Interface mutations in a minibinder designed against 7,8-dihydroneopterin aldolase

The starting design is a 92-residue minibinder that lays its first two helices, and the loop between them, against bacterial 7,8-dihydroneopterin aldolase, an enzyme of folate biosynthesis. All structures and binding changes described here are computational predictions, not experimental observations.

Target sequence: MDAIVIEGIEFYGFHGATPEEQRIGHRYLVDVELCLSLEAAGESDDLADTVDYGVVASRIVQIGTVQQCRLLEALAERMAAALLAELPVERVRLRIRKPCPPMPVIAAAAGVEIQRTRAPDTAGPPGLVV

Starting design: SEEDEYEERIEEHAEEYLEMLERVEKIEDEEEREAAYKYTLKHIRMFLQYVAKRYGVEKFDVSEEELDKEKAKELLKEVIEFARERRERRRR

A model of the two together, with the target as the first chain:
């Protein structure tokens, strides 16, 4: 499936499991892949037929800087849910990383990666209105 | 090289810790600032001990009692110079 890709969206955020980590803050990097057909946009060369990745990046930064989560899993869920709700995309792959994480070893980064698919729009068979 | 990349990563960690100390200094509430210093110094000590063990450099193997914010800044700057010197020697 075709996708729009944005790598290395950076923001400064105040997420973490401890009060100290939340108060100090950290740099975060987000990679996102938005799965949708790109055939129409490729044919038309019209911005109206695609998803504006500048808007996507701004939305990710807004969520990452305005909200505060204990877990990166929760932050990733909120970002993916927002993108699926607001954009005509079928699937979102999203990776959040902390470069130079505070760990007892040397690591370039630590983080999470999730994939979420748009739920089918269905009324459900047992829903009889009385 | 792999050694160059690893030492670049060590340098990046040391620089990040220096930036963390700067952010902690700007915390206005005294109680929050002291807690943040303890948190940051703990992680700096673990990092320094890791570097000390990895390279056999005793001066980075500091005790909790020896490490305050001024000593931490000094040692982090020394780690940065140590990593740069090792890469410079390999480039020749």

At one end of the interface, binder M20, V24, A36 and Y39 surround target I24. Nearby, binder R23 hydrogen-bonds to target Y12, while binder I27 and E32 meet the target's own R23. At the other end, binder R9, H13, H43, M46, F47 and Y50 line a largely nonpolar target loop running from C100 to A108. Each variant is made from the best design so far, called the reference, and compared with it.

Variant 1 changes R to E at position 9, R to W at position 23 and Y to V at position 50. In the reference, these residues contact target I106 and A108, Y12, and V105 and I106, respectively. The combination is predicted to diminish binding and is dropped. Its placement on the target is uncertain, and no single mutation can be blamed.

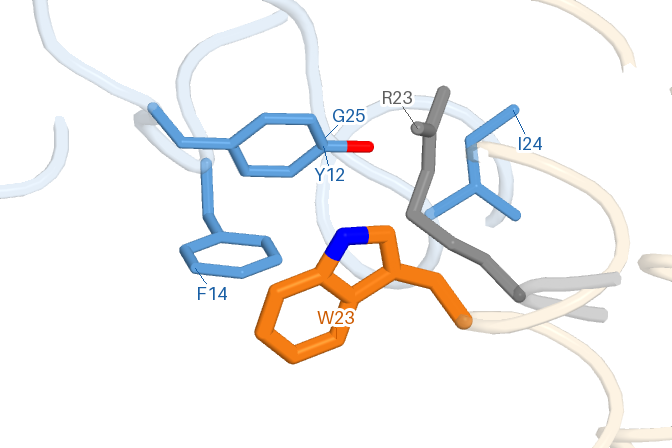
R to W at position 23 near target Y12, F14 and I24, with the old side chain in gray, the new one in orange and target residues in blue. Each close-up shows one of several predicted models, with close polar atoms joined by dashes; some don't hold up in repeat predictions, and the text doesn't count them.

Variant 2 combines M to V at position 20, R to W at position 23 and V to W at position 24. Binder M20 and V24 rest on target I24, and the arginine bonds to target Y12. This design is expected to be a much weaker binder and is set aside. No reliable bound arrangement emerges. Adjacent tryptophans may crowd the interface, although shortening residue 20 could also contribute.

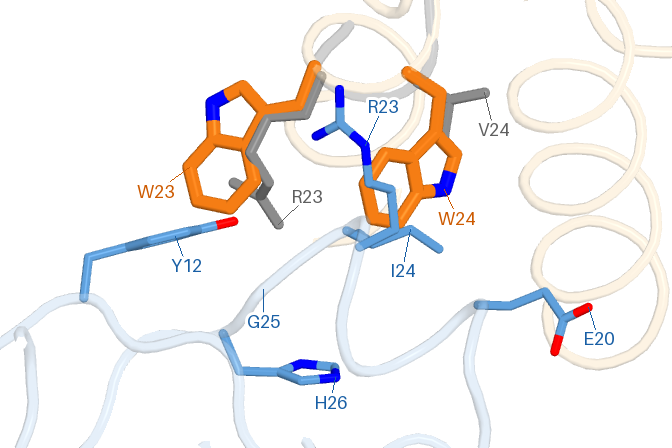
R to W at position 23 and V to W at position 24, laid onto the reference pose near target Y12, R23 and I24.

Variant 3 changes Y to S at position 50, where the ring lies against target V105 and I106. Predicted binding is essentially unchanged, so the reference stands. The serine still touches I106 and hydrogen-bonds to the backbone of target P104, while binder M46 gains contact with target M103. These additions may offset the loss of the ring.

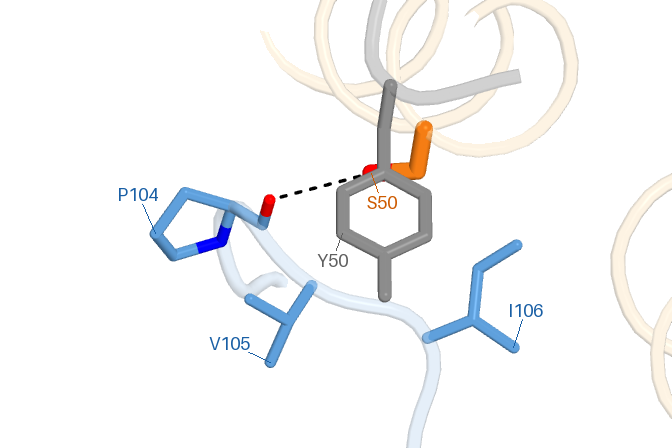
Y to S at position 50, beside target P104, V105 and I106.

Variant 4 changes H to F at position 13. The histidine sits against target C100 and I106 and hydrogen-bonds to the backbone of A107. The mutation is predicted to destabilize the complex and is not kept. Phenylalanine touches target C100, P101, I106 and A107, but its ring cannot form the hydrogen bond, suggesting that broader nonpolar contact does not replace this polar interaction.

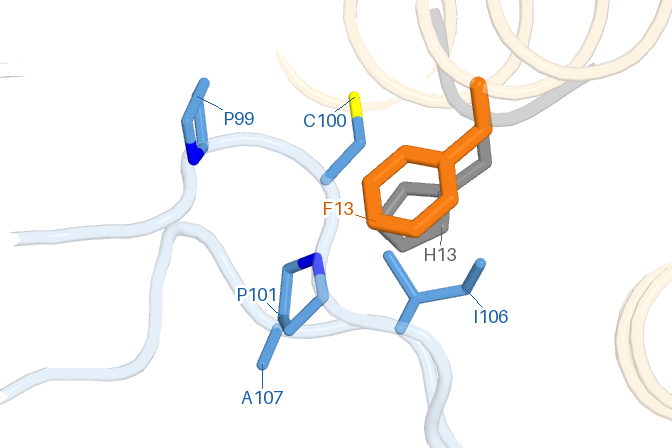
H to F at position 13, among target C100, P101, I106 and A107.

Variant 5 carries R to Q at position 23, I to W at position 27 and Y to F at position 50. The original residues meet target Y12, target R23, and target V105 and I106, respectively. Together the mutations are predicted to diminish binding sharply, and they are discarded. Without a dependable model of the complex, the loss of the arginine and the bulk of the tryptophan both remain possible causes.

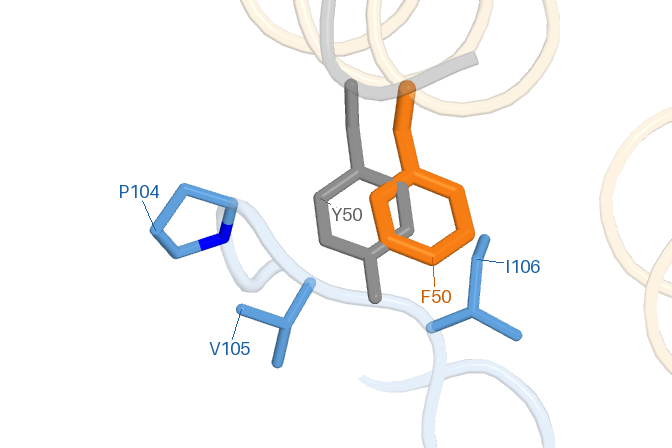
Y to F at position 50, with target P104, V105 and I106.

Variant 6 changes A to V at position 36, a second-helix residue touching target I24. The complex is predicted to be about as stable as before, and alanine stays. Valine also reaches target E20 and R23, but binder A35 loses contact with that glutamate and binder H13 loses its bond to target A107. The gains and losses plausibly cancel.

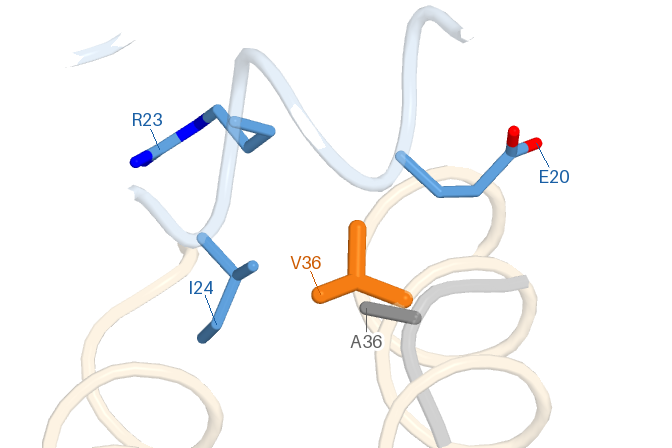
A to V at position 36, facing target E20, R23 and I24.

Variant 7 makes the change from V to W at position 24 alone, replacing a side chain that rests on target I24. It is predicted to destabilize the complex severely and is rejected. The binder can no longer be placed with confidence, probably because the indole is too large for this site. This mutation could by itself account for the result of variant 2.

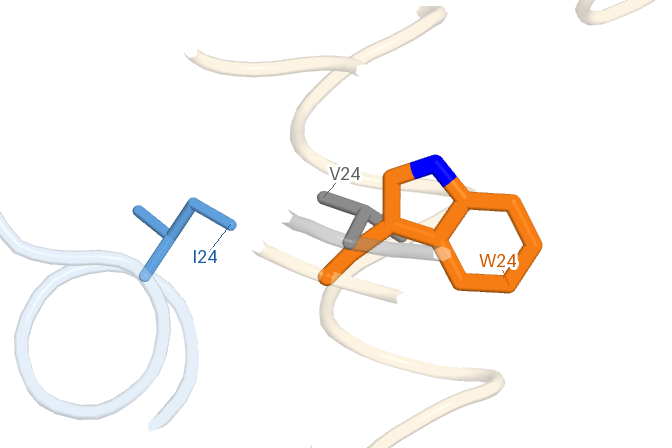
V to W at binder position 24, next to target I24.

Variant 8 changes Y to E at position 39, where the tyrosine spans target E20, E21 and I24. A far weaker binder is expected, so tyrosine is retained. The new contacts cannot be assigned reliably. A likely explanation is that the mutation both removes a broad packing surface and brings a negative charge close to the target's glutamates.

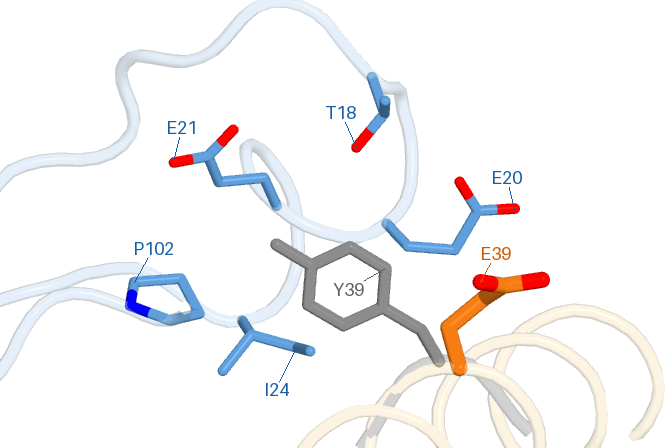
Y to E at position 39, laid onto the reference pose near target E20, E21 and I24.

Variant 9 changes E to K at position 31, which has no consistent contact with the target. The charge reversal is predicted to leave binding much the same and is not adopted. Lysine likewise finds no steady partner, which probably explains the indifference.

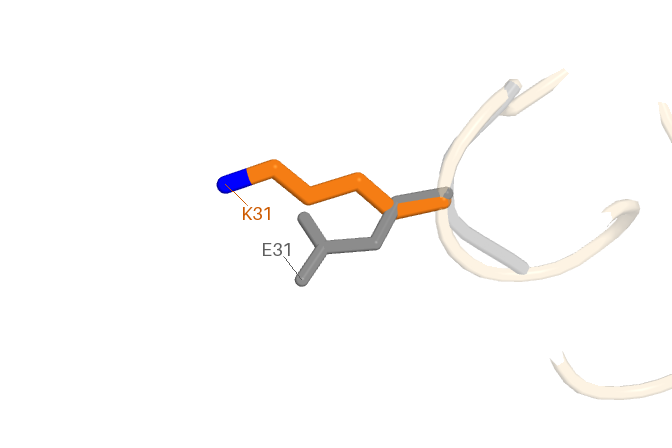
E to K at position 31, with no target residue close enough to be drawn.

Variant 10 changes Y to M at position 6, F to W at position 47 and Y to F at position 50. Binder Y6 only grazes target I106, F47 rests on it, and Y50 covers both it and target V105. Predicted binding holds level, and the reference is unchanged. M6 now settles against I106 and F50 extends to target P104, but W47 merely brushes the loop. Binder H13 leaves I106 and shifts its hydrogen bond from the backbone of target A107 to that of P101. Contact appears to be redistributed with no net benefit.

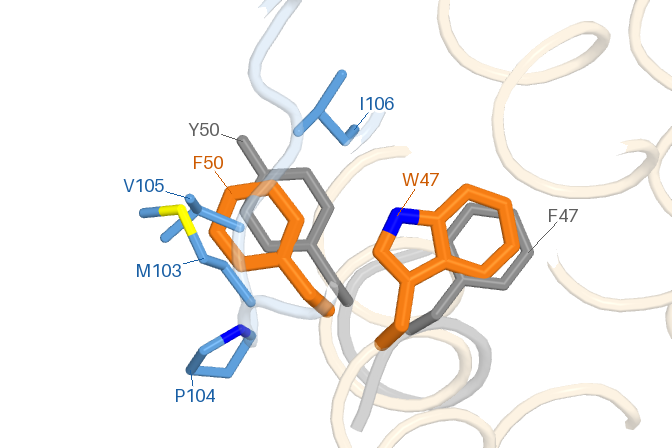
Y to F at position 50 and F to W at position 47, along target M103 to I106.

Variant 11 combines Y to M at position 6, I to V at position 27 and A to I at position 36. The tyrosine lightly touches target I106, the isoleucine meets target R23, and the alanine meets target I24. The set is predicted to diminish binding and is dropped. M6 engages I106, and I36 reaches target E20, R23 and I24, but V27 hardly meets the target arginine. Elsewhere, binder R23 and E32 gain contacts, while binder H13 loses its bond to target A107 and binder Y39 leaves target I24. Any of these losses could contribute.

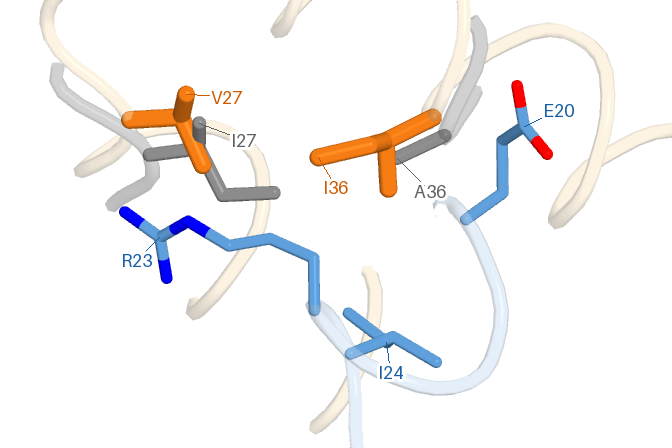
A to I at position 36 and I to V at position 27, near target E20, R23 and I24.

Variant 12 isolates I to V at position 27, the binder loop residue lying against target R23. It is expected to be a weaker binder, so isoleucine remains. Valine still touches the arginine, while the distant binder Y50 loses target V105. The shorter side chain may cover the arginine less well, and could be enough to explain variant 11.

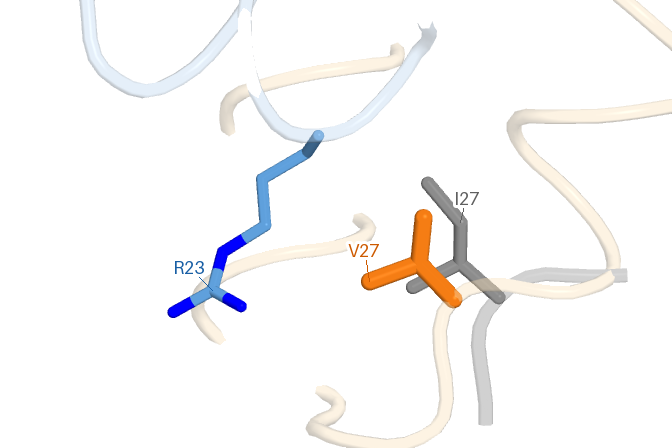
I to V at position 27, beside target R23.

Variant 13 changes E to M at position 16, where the glutamate forms a salt bridge with target R27 and touches C100. The mutation is predicted to boost binding, and this variant becomes the reference. Methionine gives up the salt bridge and lies against target H26 and C100. A flexible nonpolar chain may suit this spot because it packs without the cost of stripping water from a charged group.

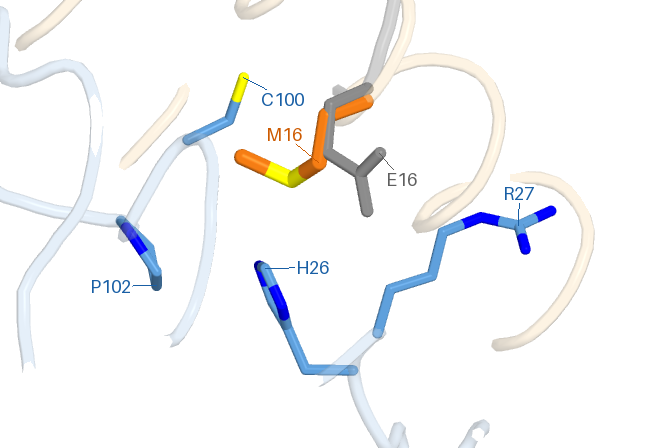
E to M at position 16, among target H26, R27, C100 and P102.

Variant 14 changes H to F at position 43, which rests on target P102. No appreciable change in binding is predicted, and the mutation is not carried forward. Phenylalanine keeps P102 and adds target M103, but binder Y50 loses target V105, perhaps balancing the gain.

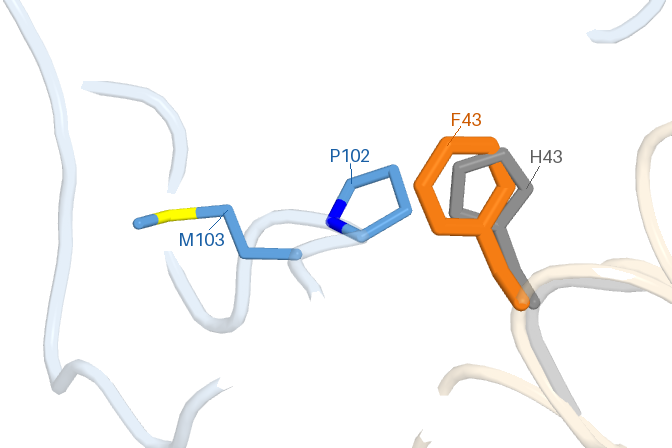
H to F at position 43, next to target P102 and M103.

Variant 15 carries R to E at position 9, A to Y at position 36 and Y to Q at position 39. In the current reference, R9 touches target A108, A36 touches target I24, and Y39 touches target E20 and I24. The mutations are predicted to destabilize the complex greatly and are discarded. The binding geometry is unresolved. Removal of the ring at position 39 echoes variant 8, but crowding at 36 or charge reversal at 9 may also matter.

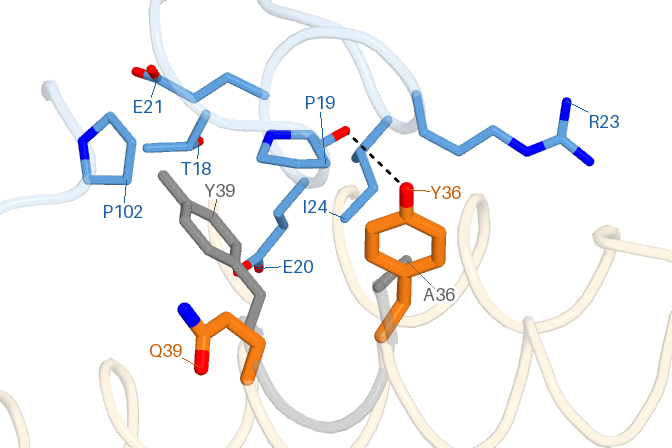
A to Y at position 36 and Y to Q at position 39, near target E20, E21, R23 and I24.

Variant 16 changes I to F at position 27, H to F at position 43 and M to Y at position 46. The outgoing residues contact target R23, P102 and P104, respectively. This combination is predicted to stabilize the complex, and all three mutations enter the reference. F27 spans target R23 and I24, F43 covers target P102 and M103, and Y46 lies on target P104. Binder R23 gains a hydrogen bond to the backbone of target I24, although binder Y6 and I10 lose target I106 and binder A35 loses target E20. Aromatic rings often pack well against proline and arginine, which may explain the gain. Because F43 alone is neutral, the benefit probably requires at least one of its companions.

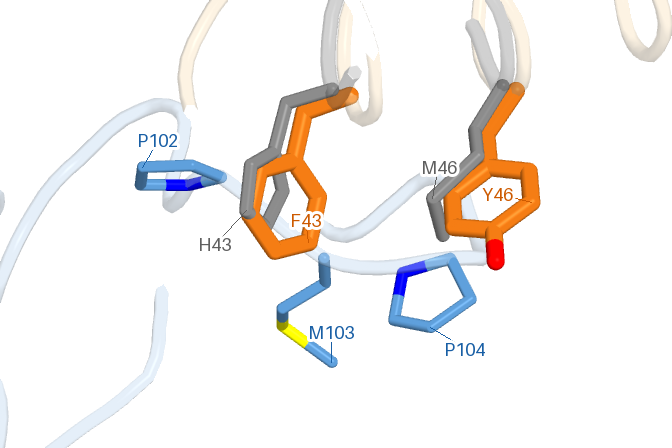
H to F at position 43 and M to Y at position 46, along target P102, M103 and P104.

Variant 17 changes V to I at position 24 of the binder, which contacts target I24. It is expected to bind about as well as the reference, and valine is kept. The new isoleucine preserves that contact, while binder R23 loses its hydrogen bond to the target backbone. The site seems to accept an extra carbon, in contrast to a whole indole.

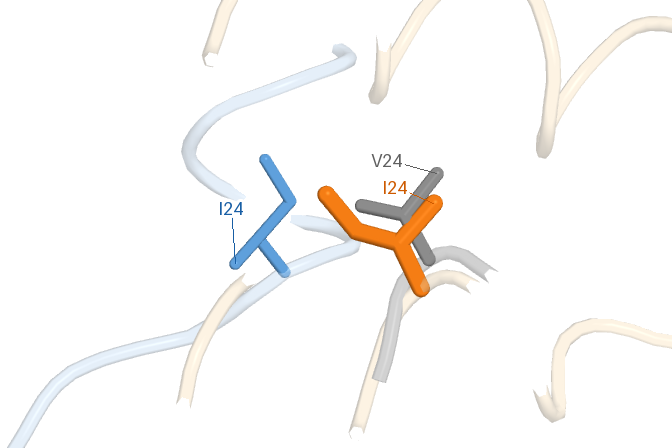
V to I at binder position 24, beside target I24.

Variant 18 repeats Y to S at position 50, where the tyrosine now contacts only target I106. Here the mutation is predicted to boost binding, making this the new reference. Serine also touches I106, and the contacts do not explain the gain. Since the same mutation is neutral in variant 3, its effect appears to depend on the intervening changes, possibly the tyrosine one helical turn away at position 46.

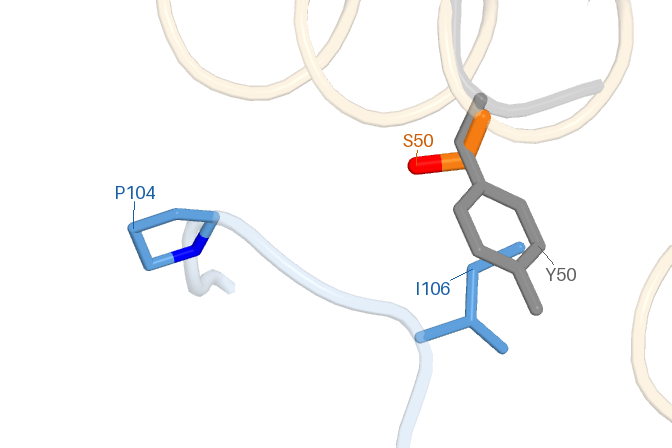
Y to S at position 50, with target P104 and I106.

Variant 19 changes R to Y at position 23, where the binder's arginine lies against target Y12 and hydrogen-bonds to it. The result is expected to be a weaker binder, so arginine stays. The new tyrosine contacts target I24 instead of Y12, and binder M20 loses target P102. Giving up the interaction with Y12 is a likely cost.

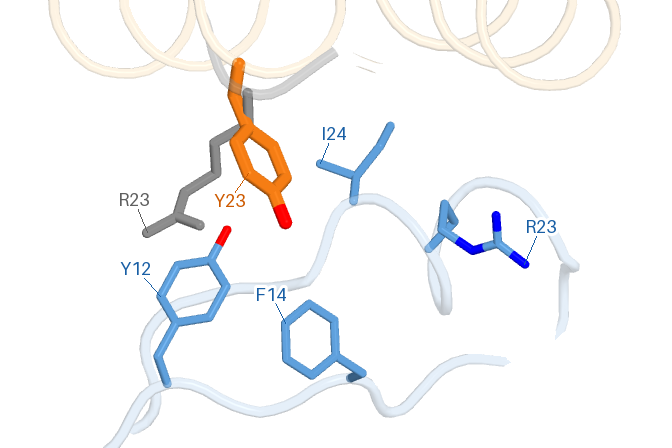
R to Y at binder position 23, near target Y12, F14, R23 and I24.

The best design overall is variant 18, which carries E to M at position 16, I to F at position 27, H to F at position 43, M to Y at position 46 and Y to S at position 50. It is expected to be a much stronger binder than the starting design, and its interface is modelled with confidence.

Final design: SEEDEYEERIEEHAEMYLEMLERVEKFEDEEEREAAYKYTLKFIRYFLQSVAKRYGVEKFDVSEEELDKEKAKELLKEVIEFARERRERRRR

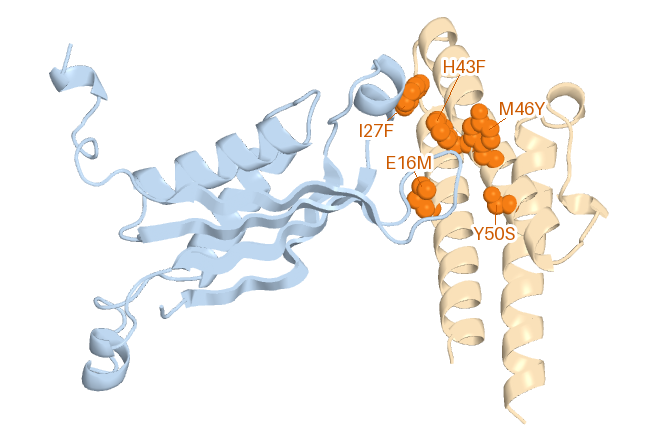
The final complex, with the target in pale blue, the binder in pale orange and the side chains that differ from the start as orange spheres.

The predictions favor a binder that fits closely around target I24 and covers the C100 to A108 loop with mostly nonpolar side chains. Around I24, this means retaining binder M20, with valine or isoleucine at position 24, alanine or valine at 36, and tyrosine at 39 against target E20 and E21. Methionine is preferred to glutamate at position 16, beside target H26 and C100. Aromatic residues at binder positions 27, 43 and 46 are favored as a group, covering target R23 and the loop prolines, and with them in place a small serine is preferred at 50. The polar side chains worth retaining are binder H13, which bonds to the backbone of target A107, and binder R23, which bonds to target Y12.

The predictions disfavor tryptophan at binder position 24 and glutamate at 39 most strongly among the single mutations. They also argue against shortening residue 27 to valine, and against exchanging the hydrogen-bonding residues at 13 and 23 for phenylalanine and tyrosine, respectively.